Engineer: The target is a DUF4886 domain-containing protein from Verrucomicrobiota: MHFPKILFFFLYLTITTFSFGEKILFIGNSYTSQCSRSIIDLFKNESPDWELTFHTKGGKDLAYHLADPTTKPMILSQKWDFVVLQEQSQKSGLGGKFSQGFRDAVNSFSTMIRKNGSTPCLYLTWGRKAGDKKNPKVYPDFQTMQKKIAYAYLEAGKESRARILPVGLAYSKIKQQDQALFESLYKRDGSHPSEIGSYIVSSVFWGGLTGKDPRNIKWRGGIEHPKAFRLRQVASASLQELRVN

The starting minibinder is: MVPVGTLVILLDKNGDWFIIITIYDDGTIKIRYFRINDDDKAEELEERTIKDKELARRLRALARAKSE

Here is the predicted structure of the unmutated complex.
Amino acid sequence: MHFPKILFFFLYLTITTFSFGEKILFIGNSYTSQCSRSIIDLFKNESPDWELTFHTKGGKDLAYHLADPTTKPMILSQKWDFVVLQEQSQKSGLGGKFSQGFRDAVNSFSTMIRKNGSTPCLYLTWGRKAGDKKNPKVYPDFQTMQKKIAYAYLEAGKESRARILPVGLAYSKIKQQDQALFESLYKRDGSHPSEIGSYIVSSVFWGGLTGKDPRNIKWRGGIEHPKAFRLRQVASASLQELRVN
Amino acid sequence: MVPVGTLVILLDKNGDWFIIITIYDDGTIKIRYFRINDDDKAEELEERTIKDKELARRLRALARAKSE
């Protein structure tokens, strides 16, 4: 086989162009911001070209962000590859006007995000460890709360054509396999994520956003090898479950 | 360099004119000036880059406080 040296030389020169990573904007509250260190560190180690920007407000829902005059500027400030939307932990699955408000906000954001050339993504969150004592009839336990949240996010994702990051499905899988590991996903309040919870979040995000298998993540975030590997297996399984369903 | 904080400064009430300040982990600060054009798209009018670790630390703290 013969090929001219000039062709190889030109191909070699054109291959030296810079490769840029993807740009992600996160919009949410403490369920996003309290995981941000784990998300940043995982991406630094596994996809260092990717740029992460966080736009969060403690305790607030997506309707707050939609009405906030700083949010549209953030979305329009550049062509994000992905914009990840996170609803307040209780609202999405409550039903009635609360679930409708969630869907309306997702649809409004998704229209704006797509018009700007970006891909909308939904951060499917987890149910609180013992359900929600402020809404005990709707959310009596984790299983019921997680089912309602998952249903709400999956329906909103279908309607808006948003990609789903199925963190709450990963939480369910962990509970089915190991109750002690499941409990370790939460801080003492039974709501916010521990270091272990943040690791499953960042693993699902990396897999769902990059399209790569979370089982191949090498960064462990200070978690011992067997536990970190199990969490990555669950992250991979949650993404595969989403593809089958 | 990695973004570690962002500030949005509105120059009018509707957000048609605004500044984005991005703070990076190496002390780099990018200041980008925007307007929303007639097609409802953001047009970047100017960009200024400063490297100042102390200013970056203070701006990062402000961005953190605003997100709380």
């Amino acid at each position: 086989m013969h090929f001219p040296k000039i062709l190889f030389f030109f191909l070699y020169l054109t291959i030296t162009t810079f490769s840029f990573g993807e740009k992600i904007l996160f919009i949410g509250n403490s369920y996003t911001s309290q995981c941000s260190r784990s998300i940043i560190d995982l991406f630094k180690n596994e996809s260092p070209d990717w740029e992460l920007t966080f736009h969060t407000k403690g305790g607030k829902d997506l309707a707050y962000h939609l009405a906030d005059p700083t949010t549209k500027p953030m979305i329009l400030s550049q062509k994000w590859d992905f914009v990840v939307l996170q609803e307040q932990s209780q609202k999405s699955g409550l039903g009635g006007k609360f679930s409708q408000g969630f869907r309306d906000a997702v649809n409004s954001f998704s229209t704006m995000i797509r018009k700007n050339g970006s891909t909308p993504c939904l951060y499917l969150t987890w149910g609180r460890k013992a359900g929600d004592k402020k809404n005990p009839k709707v959310y009596p336990d984790f299983q019921t709360m997680q089912k309602k949240i998952a249903y709400a996010y999956l329906e909103a994702g279908k309607e808006s054509r948003a990609r789903i990051l199925p963190v709450g499905l990963a939480y369910s899988k962990i509970k089915q396999q190991d109750q002690a590991l499941f409990e370790s996903l939460y801080k003492r309040d039974g709501s916010h994520p521990s270091e272990i919870g943040s690791y499953i979040v960042s693993s699902v995000f990396w897999g769902g956003l990059t399209g790569k298998d979370p089982r191949n993540i090498k960064w462990r975030g200070g978690i011992e090898h067997p536990k970190a590997f199990r969490l990555r297996q669950v992250a991979s399984a949650s993404l595969q479950e989403l593809r089958v369903n | 360099m990695v973004p570690v904080g962002t500030l949005v400064i509105l120059l009018d009430k509707n957000g048609d004119w605004f500044i984005i300040i991005t703070i990076y982990d190496d002390g780099t600060i990018k200041i980008r000036y925007f307007r929303i054009n007639d097609d409802d798209k953001a047009e970047e009018l100017e960009e200024r880059t400063i490297k100042d670790k102390e200013l970056a630390r203070r701006l990062r703290a402000l961005a953190r406080a605003k997100s709380e």

Analyst: All structures and outcomes here are computed predictions, untested by experiment.

Engineer: Is the binder's Arg32 to Ser variant going to bind the target worse?

Analyst: Yes, far worse in the prediction. Arg32, on strand 3, hydrogen-bonds to the backbone of target Ser77. Serine is probably too short to reach, and no reliable complex emerges.

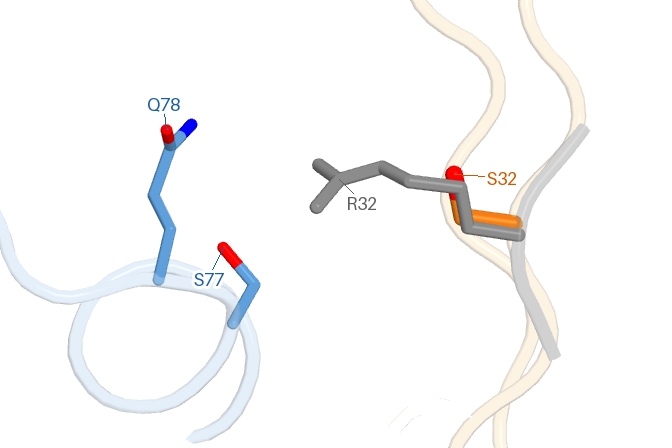
Arg32 to Ser beside target Ser77 and Gln78, with the old side chain gray, the new one orange and target residues blue. In every panel, a dashed line is a polar contact in that particular model; only those that persist from model to model count as bonds in the text.

Engineer: Would swapping the running best for the Ser67 to Ile variant improve our hit?

Analyst: No, a large predicted setback. Ser67, in the binder's helix, shares a backbone hydrogen bond with target Gly58. Isoleucine leaves the docking uncertain, perhaps because its branched bulk hinders that close approach.

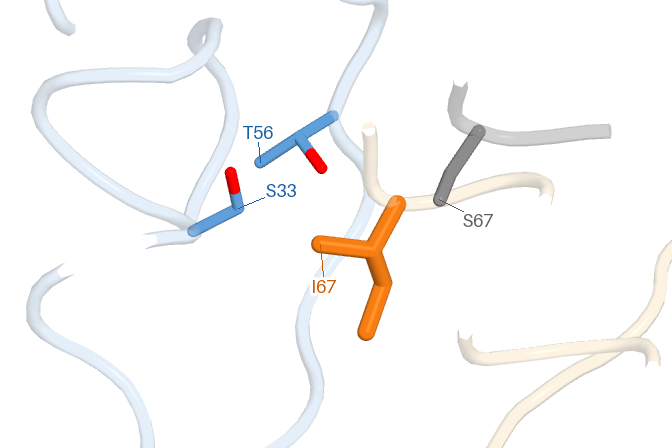
Ser67 to Ile near target Ser33 and Thr56.

Engineer: True or false: Lys13 to Val would boost affinity.

Analyst: False; predicted affinity goes down. This loop lysine only grazes target Pro69. Valine makes no lasting contact, and binder Leu10 loses target Thr70, so the cost may be indirect.

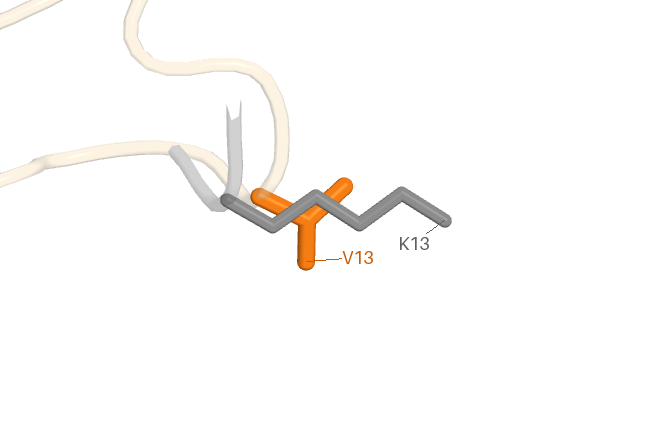
Lys13 to Val, with no target residue close enough to draw.

Engineer: If we introduce Leu10 to Lys, should we expect improvement?

Analyst: No, expect a steep decline. Leu10, on strand 1, rests against target Pro69 and Thr70. Lysine yields no convincing complex, plausibly because burying a charge there is costly.

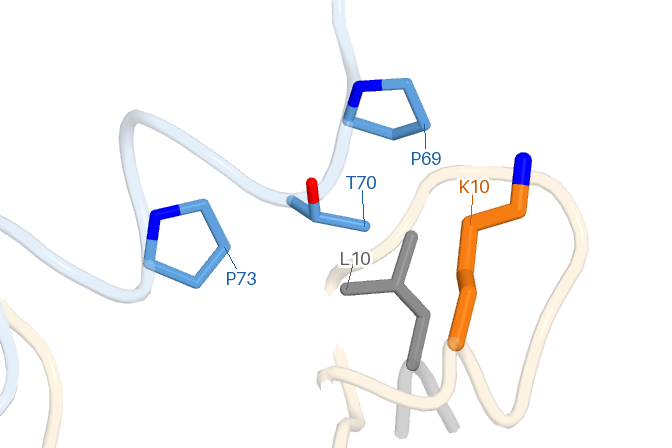
Leu10 to Lys beside target Pro69, Thr70 and Pro73.

Engineer: Is complex formation favoured or disfavoured by Arg32 to Asn?

Analyst: Strongly disfavoured, as modelled. The bond to target Ser77 disappears, again suggesting insufficient reach. Binder Leu10 also loses target Thr70, and binder Arg60 approaches the like-charged target Arg37.

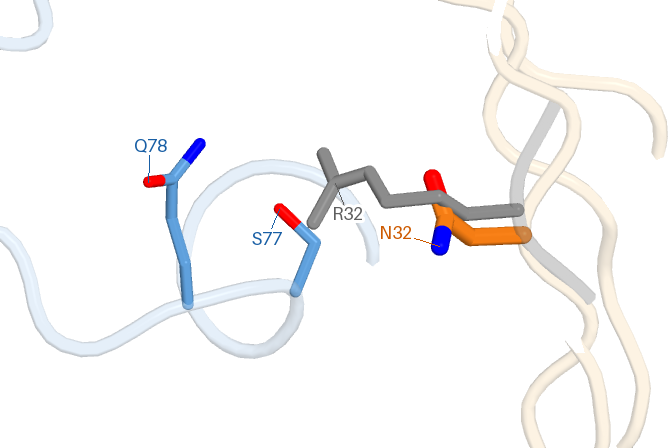
Arg32 to Asn beside target Ser77 and Gln78.

Engineer: Is the Val8 to Pro variant going to bind worse?

Analyst: No, it is predicted to bind better and becomes the running best. Proline keeps valine's contacts with target Thr70 and Met74, while binder Thr6 gains target Thr53. The rigid ring may shape strand 1 favourably.

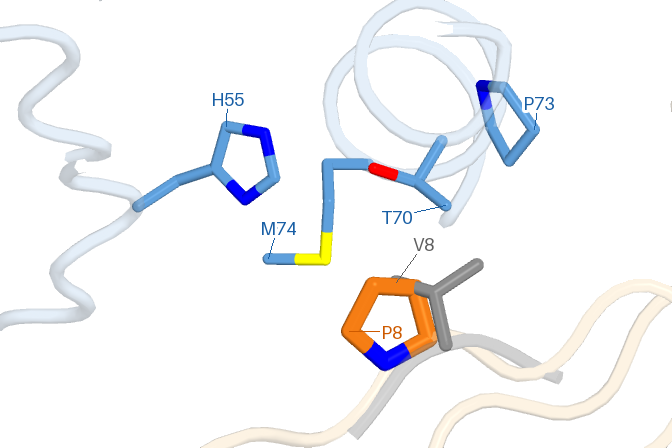
Val8 to Pro among target His55, Thr70, Pro73 and Met74.

Engineer: Would adopting Ile36 to Lys improve our hit?

Analyst: Yes, a predicted improvement, and it carries forward. On strand 3, isoleucine only brushes target Leu76, whereas lysine lies against it, probably through its long hydrocarbon stem. Binder Asp39 gains a backbone hydrogen bond to target Lys115 and binder Asp40 packs against target Lys72, although binder Leu10 loses target Thr70.

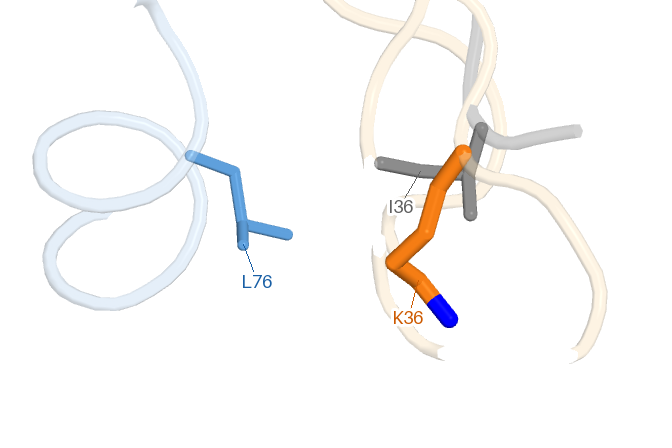
Ile36 to Lys beside target Leu76.

Engineer: True or false: Phe18 to Tyr would boost affinity.

Analyst: False; computed affinity falls sharply. Phe18, on strand 2, sits against target Pro73. Tyrosine gives no dependable binding arrangement, suggesting its hydroxyl fits this nonpolar contact poorly.

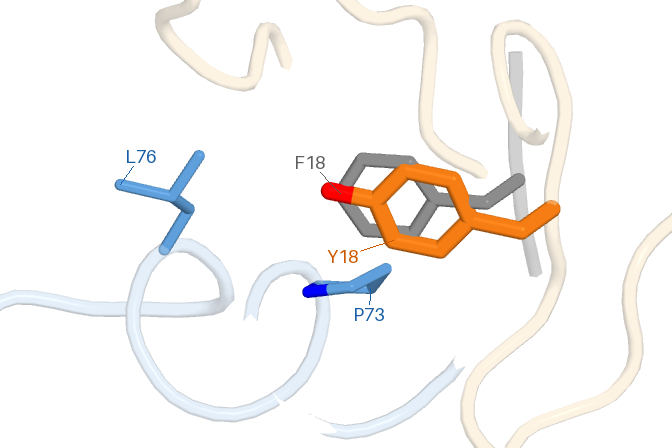
Phe18 to Tyr beside target Pro73 and Leu76.

Engineer: If we introduce Leu10 to Lys on the current running best, should it improve?

Analyst: No, expect another large decline. Leu10 now contacts only target Pro69, yet lysine still leaves the docking unresolved. Charge seems unwelcome in either background.

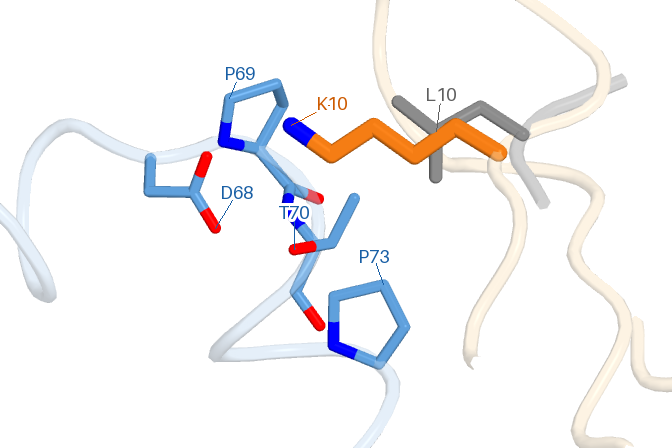
Leu10 to Lys, laid onto the earlier design's pose, near target Asp68, Pro69, Thr70 and Pro73.

Engineer: Is complex formation favoured or disfavoured by Lys36 to Val with Arg60 to Gln?

Analyst: Disfavoured in the prediction. Valine hardly reaches target Leu76, and binder Asp40 stops packing against target Lys72, though binder Leu10 regains target Thr70. Helix position 60 makes no stable contact either way. That points toward position 36, but neither replacement is isolated.

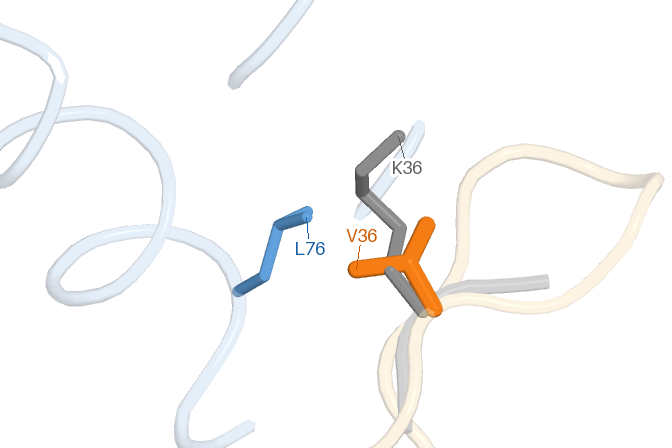
Lys36 to Val beside target Leu76.

Engineer: Is the variant with Pro3 to Ile and Leu10 to Val going to bind worse?

Analyst: No, far better by prediction, and both join the running best. In the loop, Pro3 skims target Leu52, whereas Ile3 leans on target Glu51. Val10 holds target Pro69 and recovers Thr70, perhaps because a compact branched residue suits this strand. Binder Asp40 loses its packing with target Lys72. Neither replacement can take sole credit.

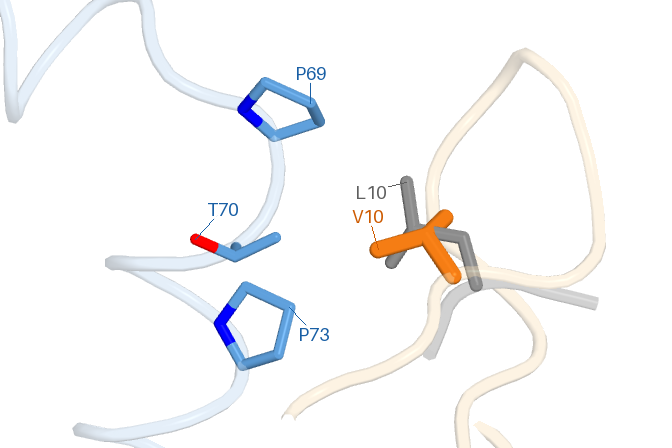
Leu10 to Val beside target Pro69, Thr70 and Pro73.

Engineer: Would swapping the running best for the Phe18 to Met variant improve our hit?

Analyst: No, a major predicted setback. Methionine still meets target Pro73, but binder Val10 loses target Thr70, and binder Ile20 loses target Pro73 and Ser77. The rigid ring may support neighbouring contacts better than a flexible chain.

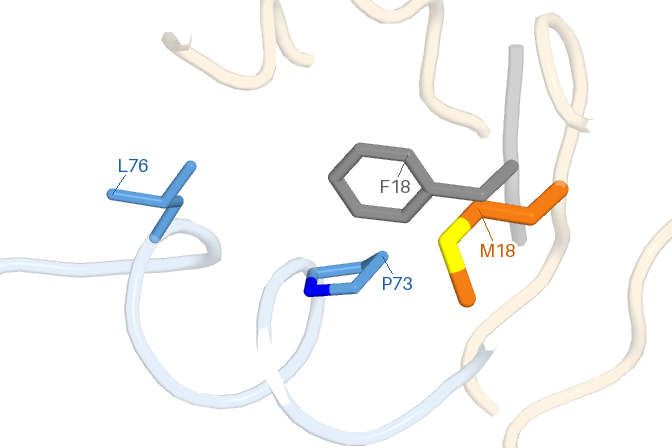
Phe18 to Met beside target Pro73 and Leu76.

Engineer: True or false: Ala42 to Phe would boost affinity.

Analyst: False; expected affinity drops. Both residues contact target Leu76 from strand 4, but the ring may crowd its neighbours: binder Lys36 loses that leucine, and binder Ile20 loses target Pro73 and Ser77. A new hydrogen bond from binder Arg32 to target Gln78 apparently cannot compensate.

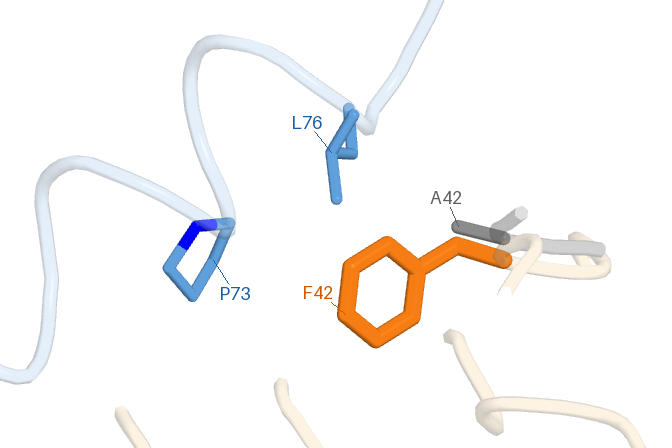
Ala42 to Phe beside target Pro73 and Leu76.

Engineer: If we introduce Phe18 to Gly, should we expect improvement?

Analyst: No, expect a severe decline, with no clear docking. Glycine removes the side chain covering target Pro73 and may also loosen the strand.

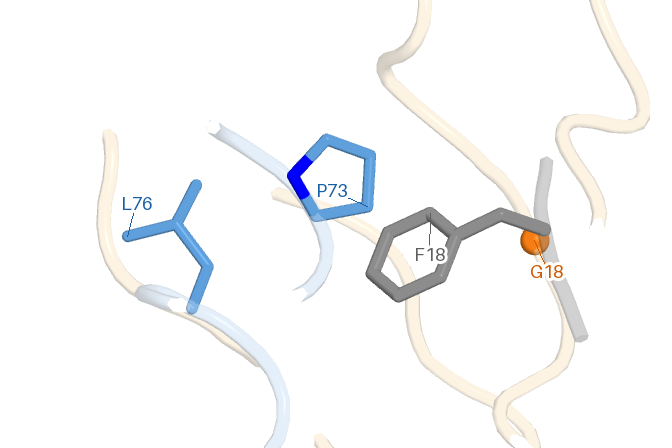
Phe18 to Gly beside target Pro73 and Leu76.

Engineer: Is complex formation favoured or disfavoured by Ile3 to Arg with Phe34 to His?

Analyst: Heavily disfavoured, with no trustworthy complex predicted. Ile3 contacts target Glu51, and Phe34, on strand 3, contacts target Ser77. More polar side chains may spoil that packing, despite arginine's charge complementing glutamate, but their effects cannot be separated.

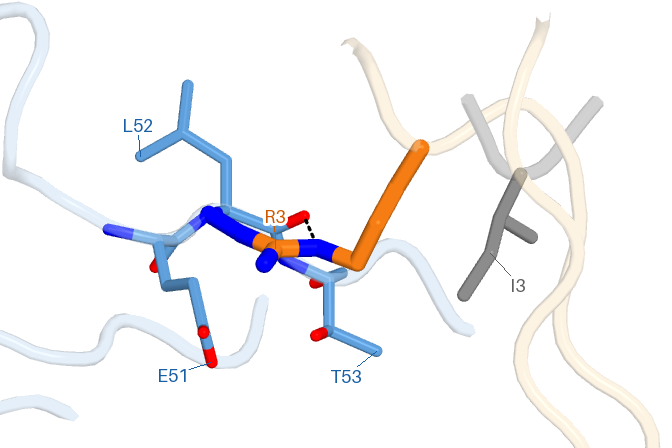
Ile3 to Arg beside target Glu51, Leu52 and Thr53.

Engineer: Is the variant with Lys41 to Arg and Glu68 to Leu going to bind worse?

Analyst: No, about equally as modelled, so the running best stays. Lys41, on strand 4, grazes target Lys115, and arginine finds no steady partner. Terminal position 68 only skims target Gly58 either way. Both positions appear peripheral.

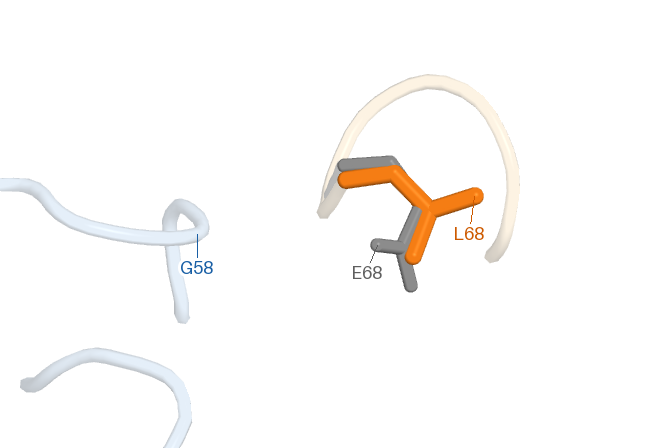
Glu68 to Leu beside target Gly58.

Engineer: Would adopting Val10 to Glu improve our hit?

Analyst: No, a large computed setback. Valine's fit against target Pro69 and Thr70 gives way to uncertain docking. This patch seems to tolerate negative charge as poorly as positive.

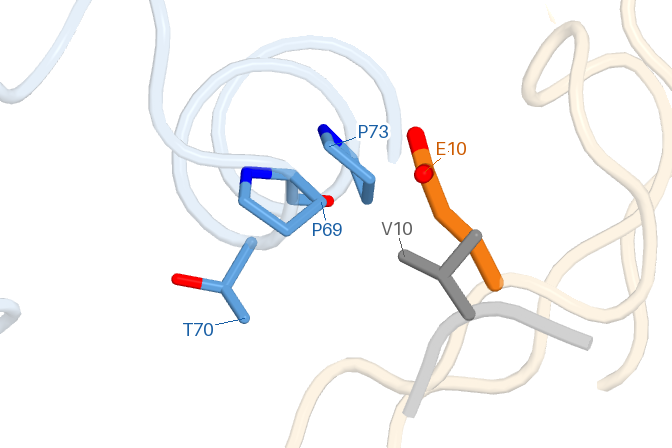
Val10 to Glu beside target Pro69, Thr70 and Pro73.

Engineer: True or false: Phe18 to Ala would boost affinity.

Analyst: False; predicted affinity falls steeply. Alanine still touches target Pro73, but binder Ile20 loses target Ser77. Target Lys72 trades its salt bridge with binder Asp40 for bonds to binder Asn14 and Asp16, and binder Val2 meets target Lys44. Removing the ring seems to shift the interface unfavourably.

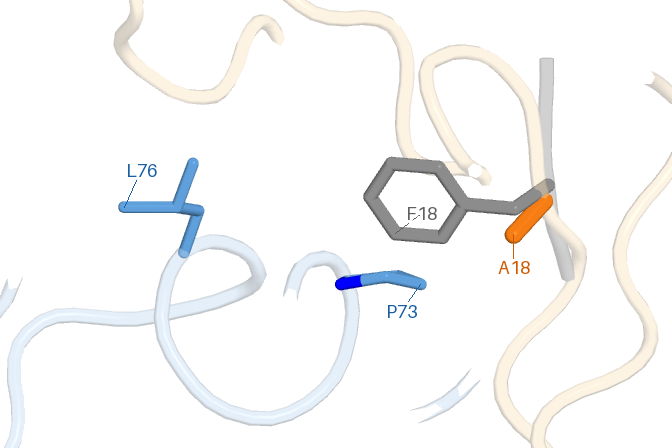
Phe18 to Ala beside target Pro73 and Leu76.

Engineer: Which design is best overall?

Analyst: The one combining Pro3 to Ile, Val8 to Pro, Leu10 to Val and Ile36 to Lys. It has a confidently modelled interface and is predicted to bind far better than the start: MVIVGTLPIVLDKNGDWFIIITIYDDGTIKIRYFRKNDDDKAEELEERTIKDKELARRLRALARAKSE

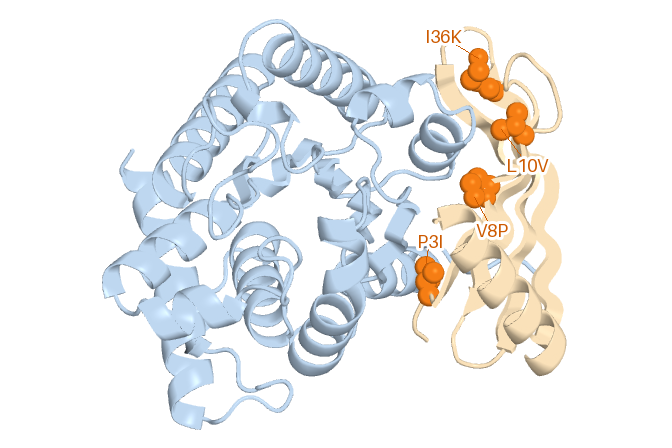
The final complex, with the target pale blue, the binder pale orange and side chains differing from the start as orange spheres.

Engineer: What does this target want from a binder?

Analyst: The predictions favour a closely fitting, largely nonpolar sheet against the target's Pro69 to Ser77 stretch. On the binder, that means compact Pro8 and Val10, Phe18 with Ile20 alongside, and a small Ala42. Long side chains suit positions 32 and 36, where arginine reaches the backbone of target Ser77 and lysine reaches target Leu76. Binder Ile3 and Phe34 add packing, though neither is changed alone.

Around this core, binder Asp39 and Asp40 form salt bridges with target Lys115 and Lys72, and the backbones of binder Lys66 and Ser67 bond to target Lys57 and Gly58. The predictions argue against charge at binder position 10, short polar residues at 32, bulk at 42 or 67, and exchanging Phe18, even for tyrosine.